Fitting a nanobody to an antiterminator Q family protein

How can a binder cover greasy side chains while accommodating the charged and polar groups between them? That is the problem at this largely helical site on an antiterminator Q family protein from Gammaproteobacteria.

The target sequence: MSTVDTDLQLERWGRWVRTSSGIPKCNGIMGRIADMAGGVVGEEPMQDDEAMLIDRLVGMVGNRKSQMHKRALIGWYIHEYETLRALGKAMGVSKDKAGQLKNEAVAWIDGALSGQAAMSA

The starting nanobody: QVQLVESGGGLVQPGGSLRLSCAASGFTISDADMYWVRQAPGKGPEWLSHMPGYFGPTKYTDSVKGRFTISRDNAKNTLYLQMNSLKPDDTAVYYCVAHPLLQGPPVYWGQGTQVTVSS

Structure prediction before any mutation:
Amino acid sequence: MSTVDTDLQLERWGRWVRTSSGIPKCNGIMGRIADMAGGVVGEEPMQDDEAMLIDRLVGMVGNRKSQMHKRALIGWYIHEYETLRALGKAMGVSKDKAGQLKNEAVAWIDGALSGQAAMSA
Amino acid sequence: QVQLVESGGGLVQPGGSLRLSCAASGFTISDADMYWVRQAPGKGPEWLSHMPGYFGPTKYTDSVKGRFTISRDNAKNTLYLQMNSLKPDDTAVYYCVAHPLLQGPPVYWGQGTQVTVSS
Repeated sequence: MSTVDTDLQLERWGRWVRTSSGIPKCNGIMGRIADMAGGVVGEEPMQDDEAMLIDRLVGMVGNRKSQMHKRALIGWYIHEYETLRALGKAMGVSKDKAGQLKNEAVAWIDGALSGQAAMSA
Repeated sequence: QVQLVESGGGLVQPGGSLRLSCAASGFTISDADMYWVRQAPGKGPEWLSHMPGYFGPTKYTDSVKGRFTISRDNAKNTLYLQMNSLKPDDTAVYYCVAHPLLQGPPVYWGQGTQVTVSS
């Protein structure tokens, strides 16, 4: 396996979380336009075992980095704030801090997915 | 082991108020996406309100916006729905629904509590 696009995998994971729950597609309460259209065109749905690995890794970010790093991932990929400014406002931090938290958390996930440590964790 | 127990339903006059409670066990309520859903006789389920896990704004469907308020008491592990200005069309069974985040796909439903708005 060559390079893993971790941001893409986290977007697929967020979609899996929102759609695998059995909760109806959003008609104004939750979800995004892409979810309502059946997902991103040309993108394969994430399988449960693949997604559950990412679930566990995101949970580990809370202990390995911080709870704020974990919250940034959840806000950005599951709850889908449209901008880092909106994420920061919801988290009670600046736009720049929200971006820093998200990028650092994504980098940790990328390292875990790229190494055998994620397979044995 | 996950359990949701709704209470606070009953008979109320139009214009009245009622507060529903949903006591959760087996998970931490602040780590879950929480919802209120109602089902009126002969109709499909209507998703009324969403309380996101961890942080973020609450959301409401248009039919209840301004009249209903979702809230959470983390110390009691309990979700609430404050219902004001009740109308006969609000008559339904009300369900608490939980999606504990980072715990896989399962979603849990309570058994429901009946709300009847009638003269």

Every verdict on binding here, like every structure, comes from prediction rather than measurement. Residues are numbered sequentially along each chain, not by an antibody scheme, and every edit is to the binder.

What happens with glycine in place of Asp33 in CDR1 and leucine in place of Tyr54 in CDR2? The modelled interface deteriorates sharply against the start, leaving no reliable pose. Asp33 hydrogen-bonds to target His79, and Tyr54 lies against target Lys70 and Ile74. Losing the carboxylate, the ring or both may be responsible.

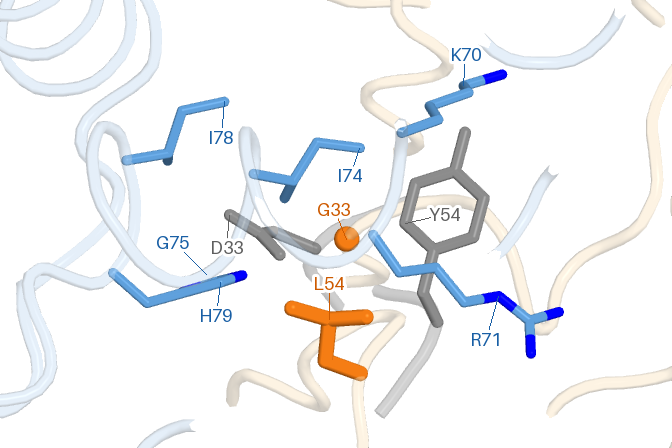
Glycine in place of Asp33 and leucine in place of Tyr54, with old side chains gray, new ones orange and target residues, including Lys70, Ile74 and His79, blue. The close-ups each come from a single predicted structure, whose polar contacts are dashed; the text counts only contacts that most of the models share.

How about isoleucine in place of Tyr35 in CDR1 and lysine in place of Phe55 in CDR2? The modelled interface again deteriorates greatly, and the binder's placement is uncertain. Tyr35 touches target Ile23 and Met30, while Phe55 nestles among target Tyr81, Leu87, Ala90 and Met91, probably a poor home for a charge.

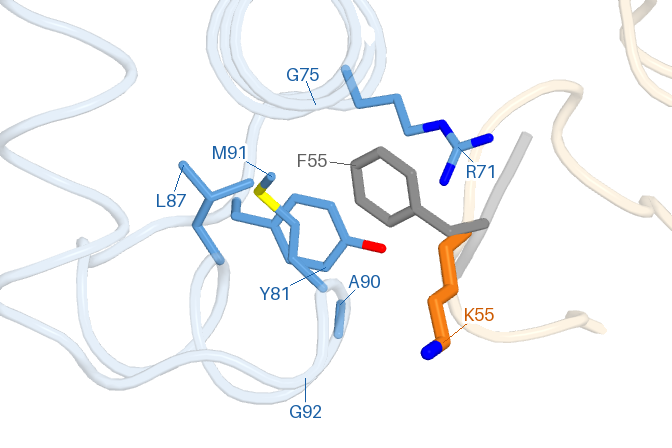
Lysine in place of Phe55, overlaid on the earlier pose, with target Tyr81, Leu87 and Met91.

What follows from proline in place of Gly53 in CDR2 and histidine in place of Pro106 in CDR3? The modelled interface improves, and both edits carry forward in the best design so far. Pro53 rests on target His79, which glycine only grazed, while binder Pro52 loses that contact. Binder Phe55 gains a backbone hydrogen bond with target Ala90, and binder Tyr54 trades target Lys70 and Ile74 for Arg71. Position 106 has no lasting contact before or after, but neither edit can be credited alone.

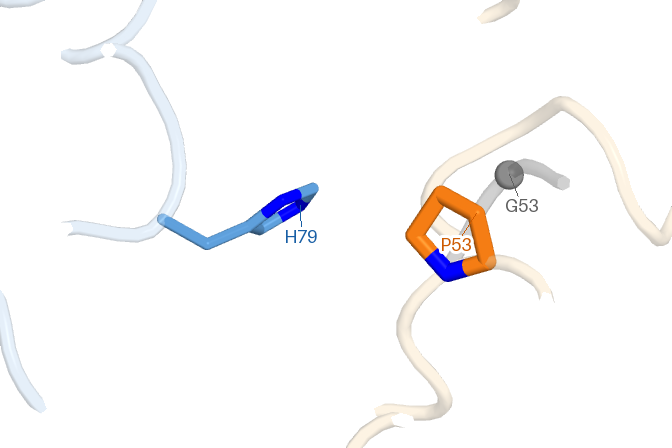
Proline in place of Gly53, beside target His79.

How does this design respond to tyrosine in place of Pro53 and tyrosine in place of Leu102 in CDR3? Its modelled interface deteriorates severely, with no dependable pose. Pro53 meets target His79, and Leu102 sits among target Trp13, Val58, Lys70 and Ile74. A large ring may crowd either spot.

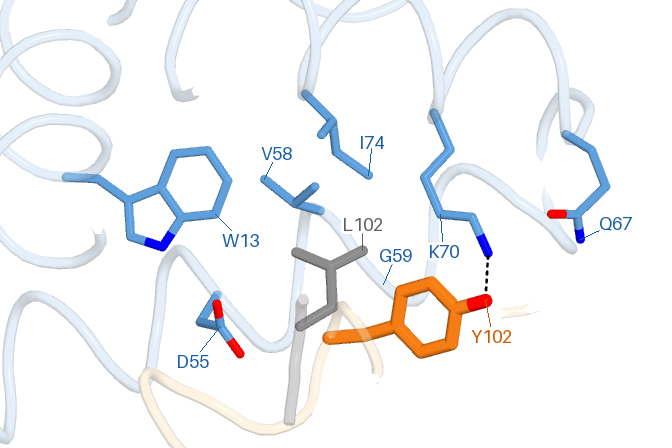
Tyrosine in place of Leu102, with target Trp13, Val58, Lys70 and Ile74.

What about aspartate in place of Pro57 in CDR2 and glycine in place of Leu102? The modelled interface deteriorates steeply, and the docking is uncertain. Pro57 leans on target Tyr81. Glycine removes the side chain that covers target Trp13 and Val58, a plausible cost, although this design cannot separate the edits.

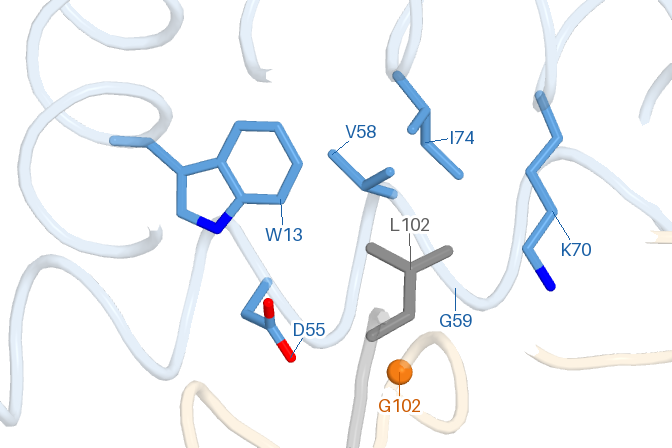
Glycine in place of Leu102, with target Trp13, Val58 and Ile74.

What comes of arginine in place of Pro53 and arginine in place of His106? There is a large deterioration in the modelled interface, and no trustworthy pose. A long, flexible cation may not reproduce proline's compact fit against target His79. His106 has no regular partner, so contacts say little about its share.

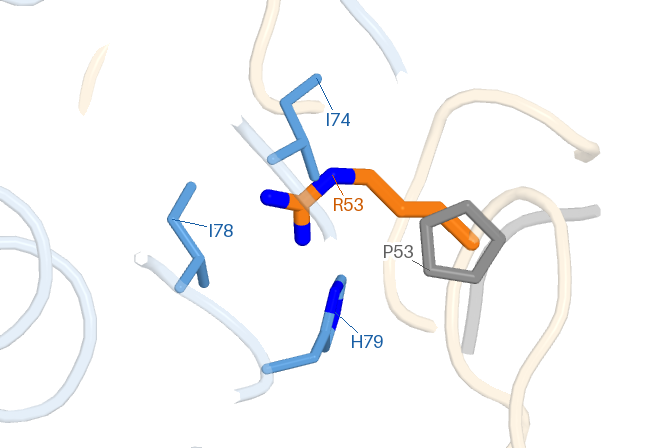
Arginine in place of Pro53, overlaid on the earlier pose, with target Ile74, Ile78 and His79.

How do isoleucine in place of Gly56 in CDR2 and serine in place of Gly104 in CDR3 fare? The modelled interface deteriorates greatly, leaving the placement unresolved. Gly56 only brushes target Tyr81 and Ala90, and Gly104 target Met52 and Asp55. These glycines may matter more for the backbone shapes they allow.

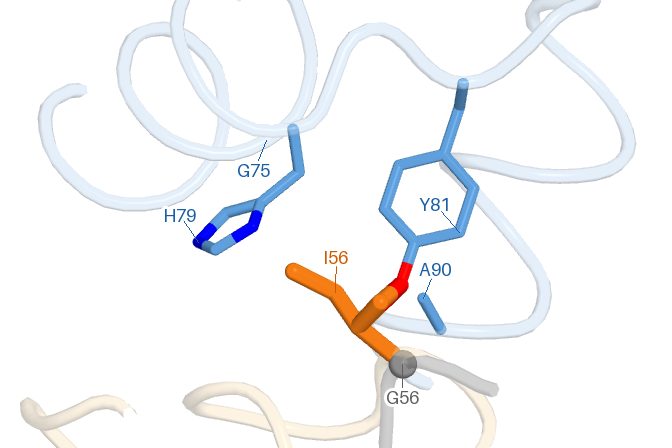
Isoleucine in place of Gly56, with target Tyr81 and Ala90.

What is the effect of leucine in place of Phe55 and arginine in place of Gly104? The modelled interface deteriorates heavily, with no clear pose. In the best design so far, Phe55 lies along target Ala90, Met91 and Gly92. Leucine offers less surface there, and arginine may be too bulky near target Asp55 despite its complementary charge.

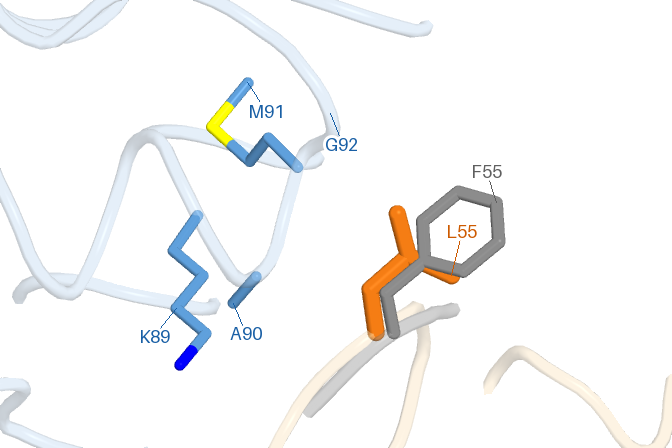
Leucine in place of Phe55, with target Ala90, Met91 and Gly92.

And serine in place of Asp33 with tyrosine in place of Phe55? Once more the modelled interface deteriorates sharply and the pose is doubtful. Serine may fall short of target His79, aspartate's hydrogen-bond partner, while tyrosine adds a hydroxyl that could go unsatisfied near target Ala90 and Met91.

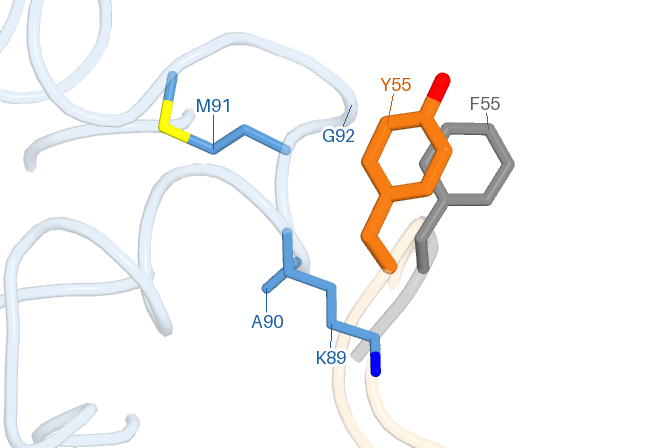
Tyrosine in place of Phe55, overlaid on the earlier pose, with target Ala90 and Met91.

What changes with asparagine in place of Gly56 and asparagine in place of His99 in CDR3? The modelled interface deteriorates by a wide margin. His99 rests on target Ser21, whereas Asn99 only skims it and target Val17. Asn56 grazes target Ala90, binder Phe55 loses its backbone hydrogen bond, and binder Pro57 leaves target Tyr81, suggesting a disturbed CDR2.

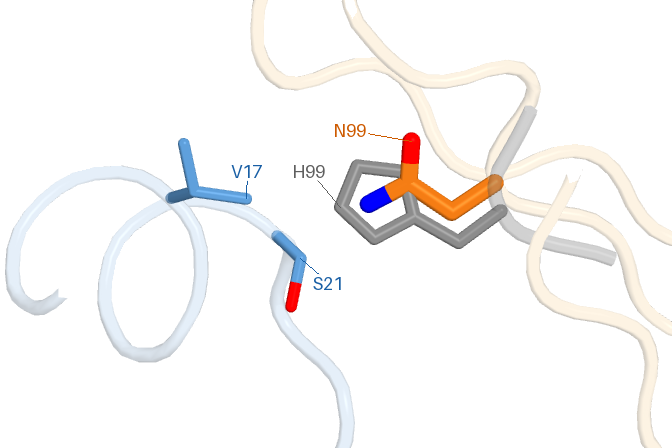
Asparagine in place of His99, with target Val17 and Ser21.

Where do phenylalanine in place of Tyr35 and histidine in place of Leu102 lead? The modelled interface deteriorates drastically, and the binder cannot be placed reliably. Tyr35 has no persistent contact in the best design so far, so contacts cannot explain its part. Histidine's polar ring may suit target Trp13, Val58 and Ile74 less well than leucine does.

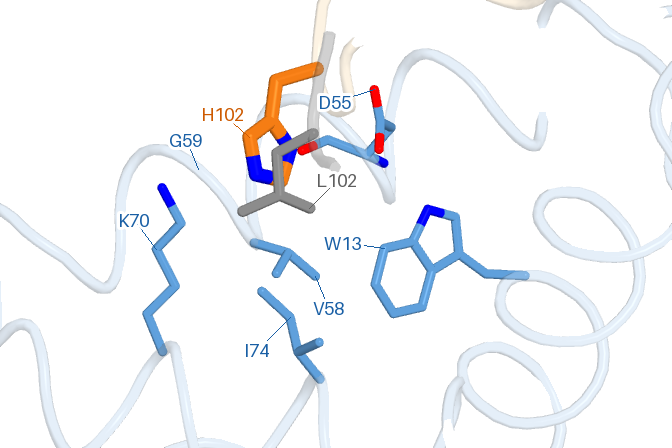
Histidine in place of Leu102, with target Trp13, Val58 and Ile74.

What results from alanine in place of Phe55 and lysine in place of Gly104? A severe deterioration of the modelled interface follows, without a credible pose. Alanine removes the ring beside target Ala90 and Met91, and lysine may strain the loop near target Asp55.

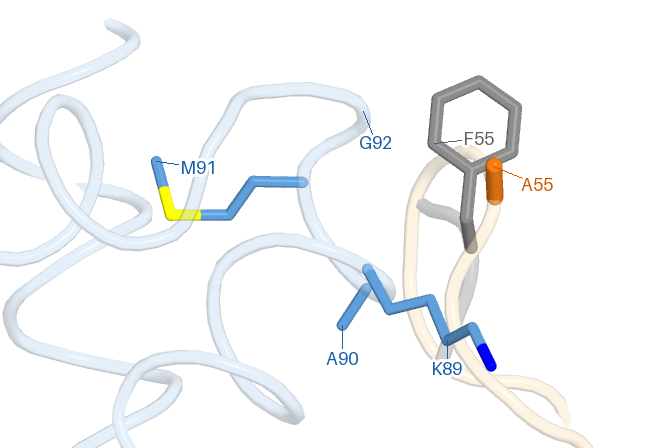
Alanine in place of Phe55, with target Ala90, Met91 and Gly92.

How does a design with tryptophan in place of Tyr35 and arginine in place of Gln103 in CDR3 compare? Its modelled interface deteriorates greatly. Trp35 gains contact with target Ile23 and Met30, while Arg103, like glutamine, hardly reaches target Asp55. Binder Phe55 loses target Gly92, but these small changes do not explain so large a decline.

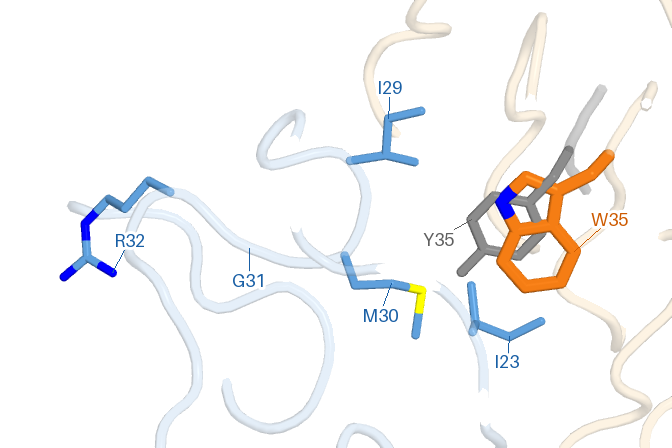
Tryptophan in place of Tyr35, with target Ile23 and Met30.

What happens with glycine in place of Pro53 and aspartate in place of Pro57? The modelled interface improves, making this the best design so far, with His106 retained. The pose shifts. Asp57 keeps proline's contact with target Tyr81 and adds a hydrogen bond, a natural pairing for a carboxylate and a phenol. The restored Gly53 hydrogen-bonds through its backbone to target His79, which binder Pro52 touches again.

Binder Tyr54 regains target Lys70 and makes a backbone hydrogen bond to target Arg71. In exchange, binder Asp33 releases target His79, and binder Phe55 loses its bond to target Ala90. Asp57 also appeared alongside Gly102, which suggests that the missing leucine drove that earlier decline, though position 53 differs too.

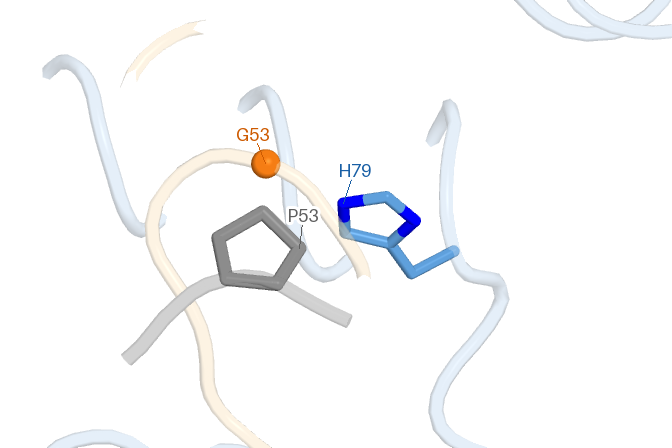
Glycine in place of Pro53, beside target His79.

What about glutamine in place of Tyr54 and leucine in place of His99? The modelled interface deteriorates steeply, and the binder moves. Gln54 holds none of tyrosine's contacts with target Lys70, Arg71 and Ile74. Position 99 leaves target Val17 and Ser21 for His79, and binder Gly53 loses its hydrogen bond. Either original ring may help set the orientation.

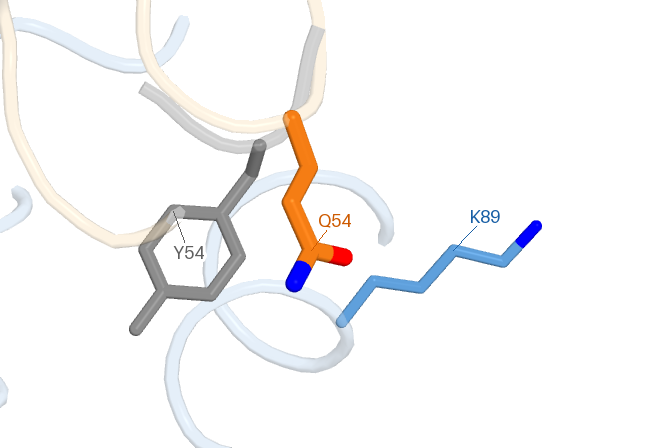
Glutamine in place of Tyr54, with the old binder overlaid on the new pose and target Lys89 drawn.

How do leucine in place of Phe55 and tyrosine in place of Asp57 fare? Together they make the modelled interface deteriorate sharply. Leu55 keeps target Arg71, Ile74, Gly75 and Ala90 but loses His79, Tyr81, Leu87 and Met91, apparently underfilling the pocket. Tyr57 touches target Tyr81 without aspartate's hydrogen bond. Binder Asp33 regains its bond to target His79, while binder Gly53 loses its own.

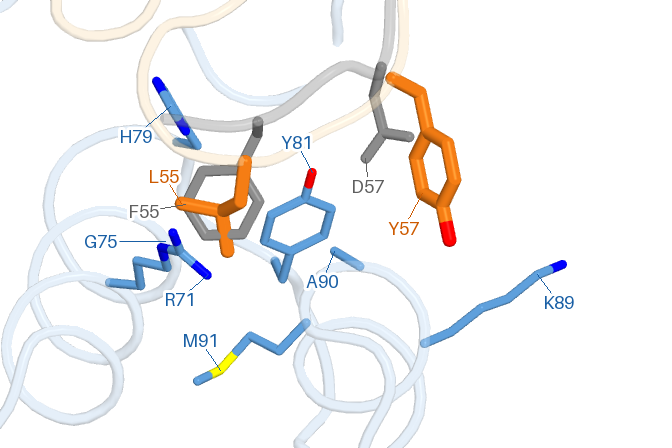
Leucine in place of Phe55 and tyrosine in place of Asp57, with target Arg71, Tyr81, Ala90 and Met91.

What follows from phenylalanine in place of Asp57 and serine in place of Gly104? The modelled interface deteriorates greatly, with no settled pose. Phenylalanine's side chain cannot hydrogen-bond to target Tyr81, and serine may distort the backbone through which Gly104 bonds to target Asp55.

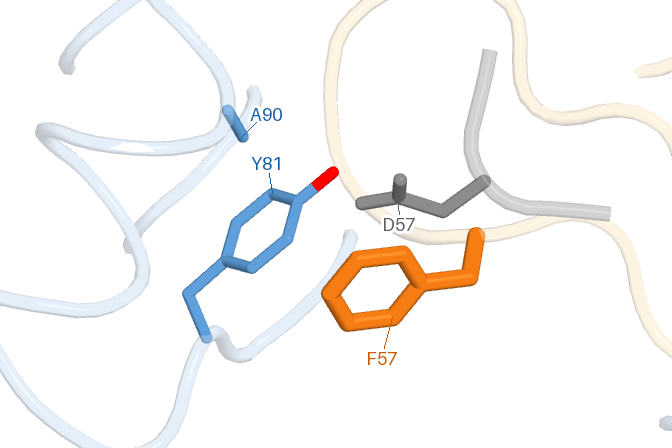
Phenylalanine in place of Asp57, overlaid on the earlier pose, with target Tyr81 and Ala90.

The best design overall has aspartate in place of Pro57 and histidine in place of Pro106. Its modelled interface is confidently predicted and greatly improved over the start.

Its sequence: QVQLVESGGGLVQPGGSLRLSCAASGFTISDADMYWVRQAPGKGPEWLSHMPGYFGDTKYTDSVKGRFTISRDNAKNTLYLQMNSLKPDDTAVYYCVAHPLLQGPHVYWGQGTQVTVSS

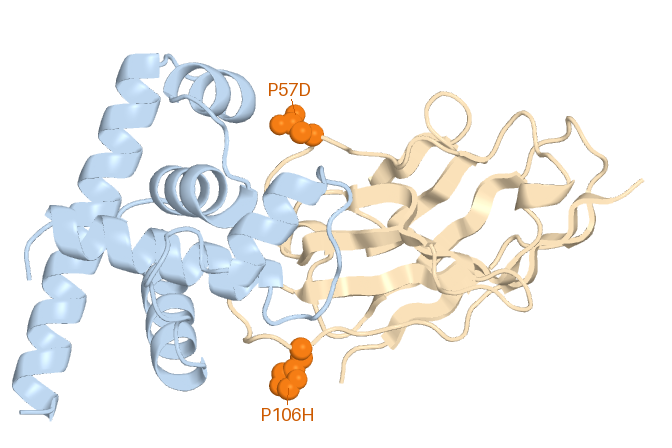
The whole final complex, with the target pale blue, the binder pale orange and side chains that differ from the start as orange spheres.

The predictions favor a binder anchored through CDR2 and CDR3. In CDR2, Phe55 fills the pocket around target Tyr81, Leu87 and Met91, Tyr54 lays its ring along target Lys70, Arg71 and Ile74, and Asp57 hydrogen-bonds to target Tyr81. Position 53 stays compact beside target His79. In CDR3, nonpolar Leu102 covers target Trp13 and Val58, His99 meets target Val17 and Ser21, and Gly104 offers its backbone to target Asp55. Binder Asp33 adds a salt bridge to target Lys25, and binder Tyr35 and Trp47 cover target Ile23. Contacts reveal no role for binder His106.

The predictions disfavor designs that replace the binder's Phe55 or Leu102, add side chains at Gly56 or Gly104, or put bulk at positions 53 or 57. Because the edits all came in pairs, each of these single-position preferences remains an inference.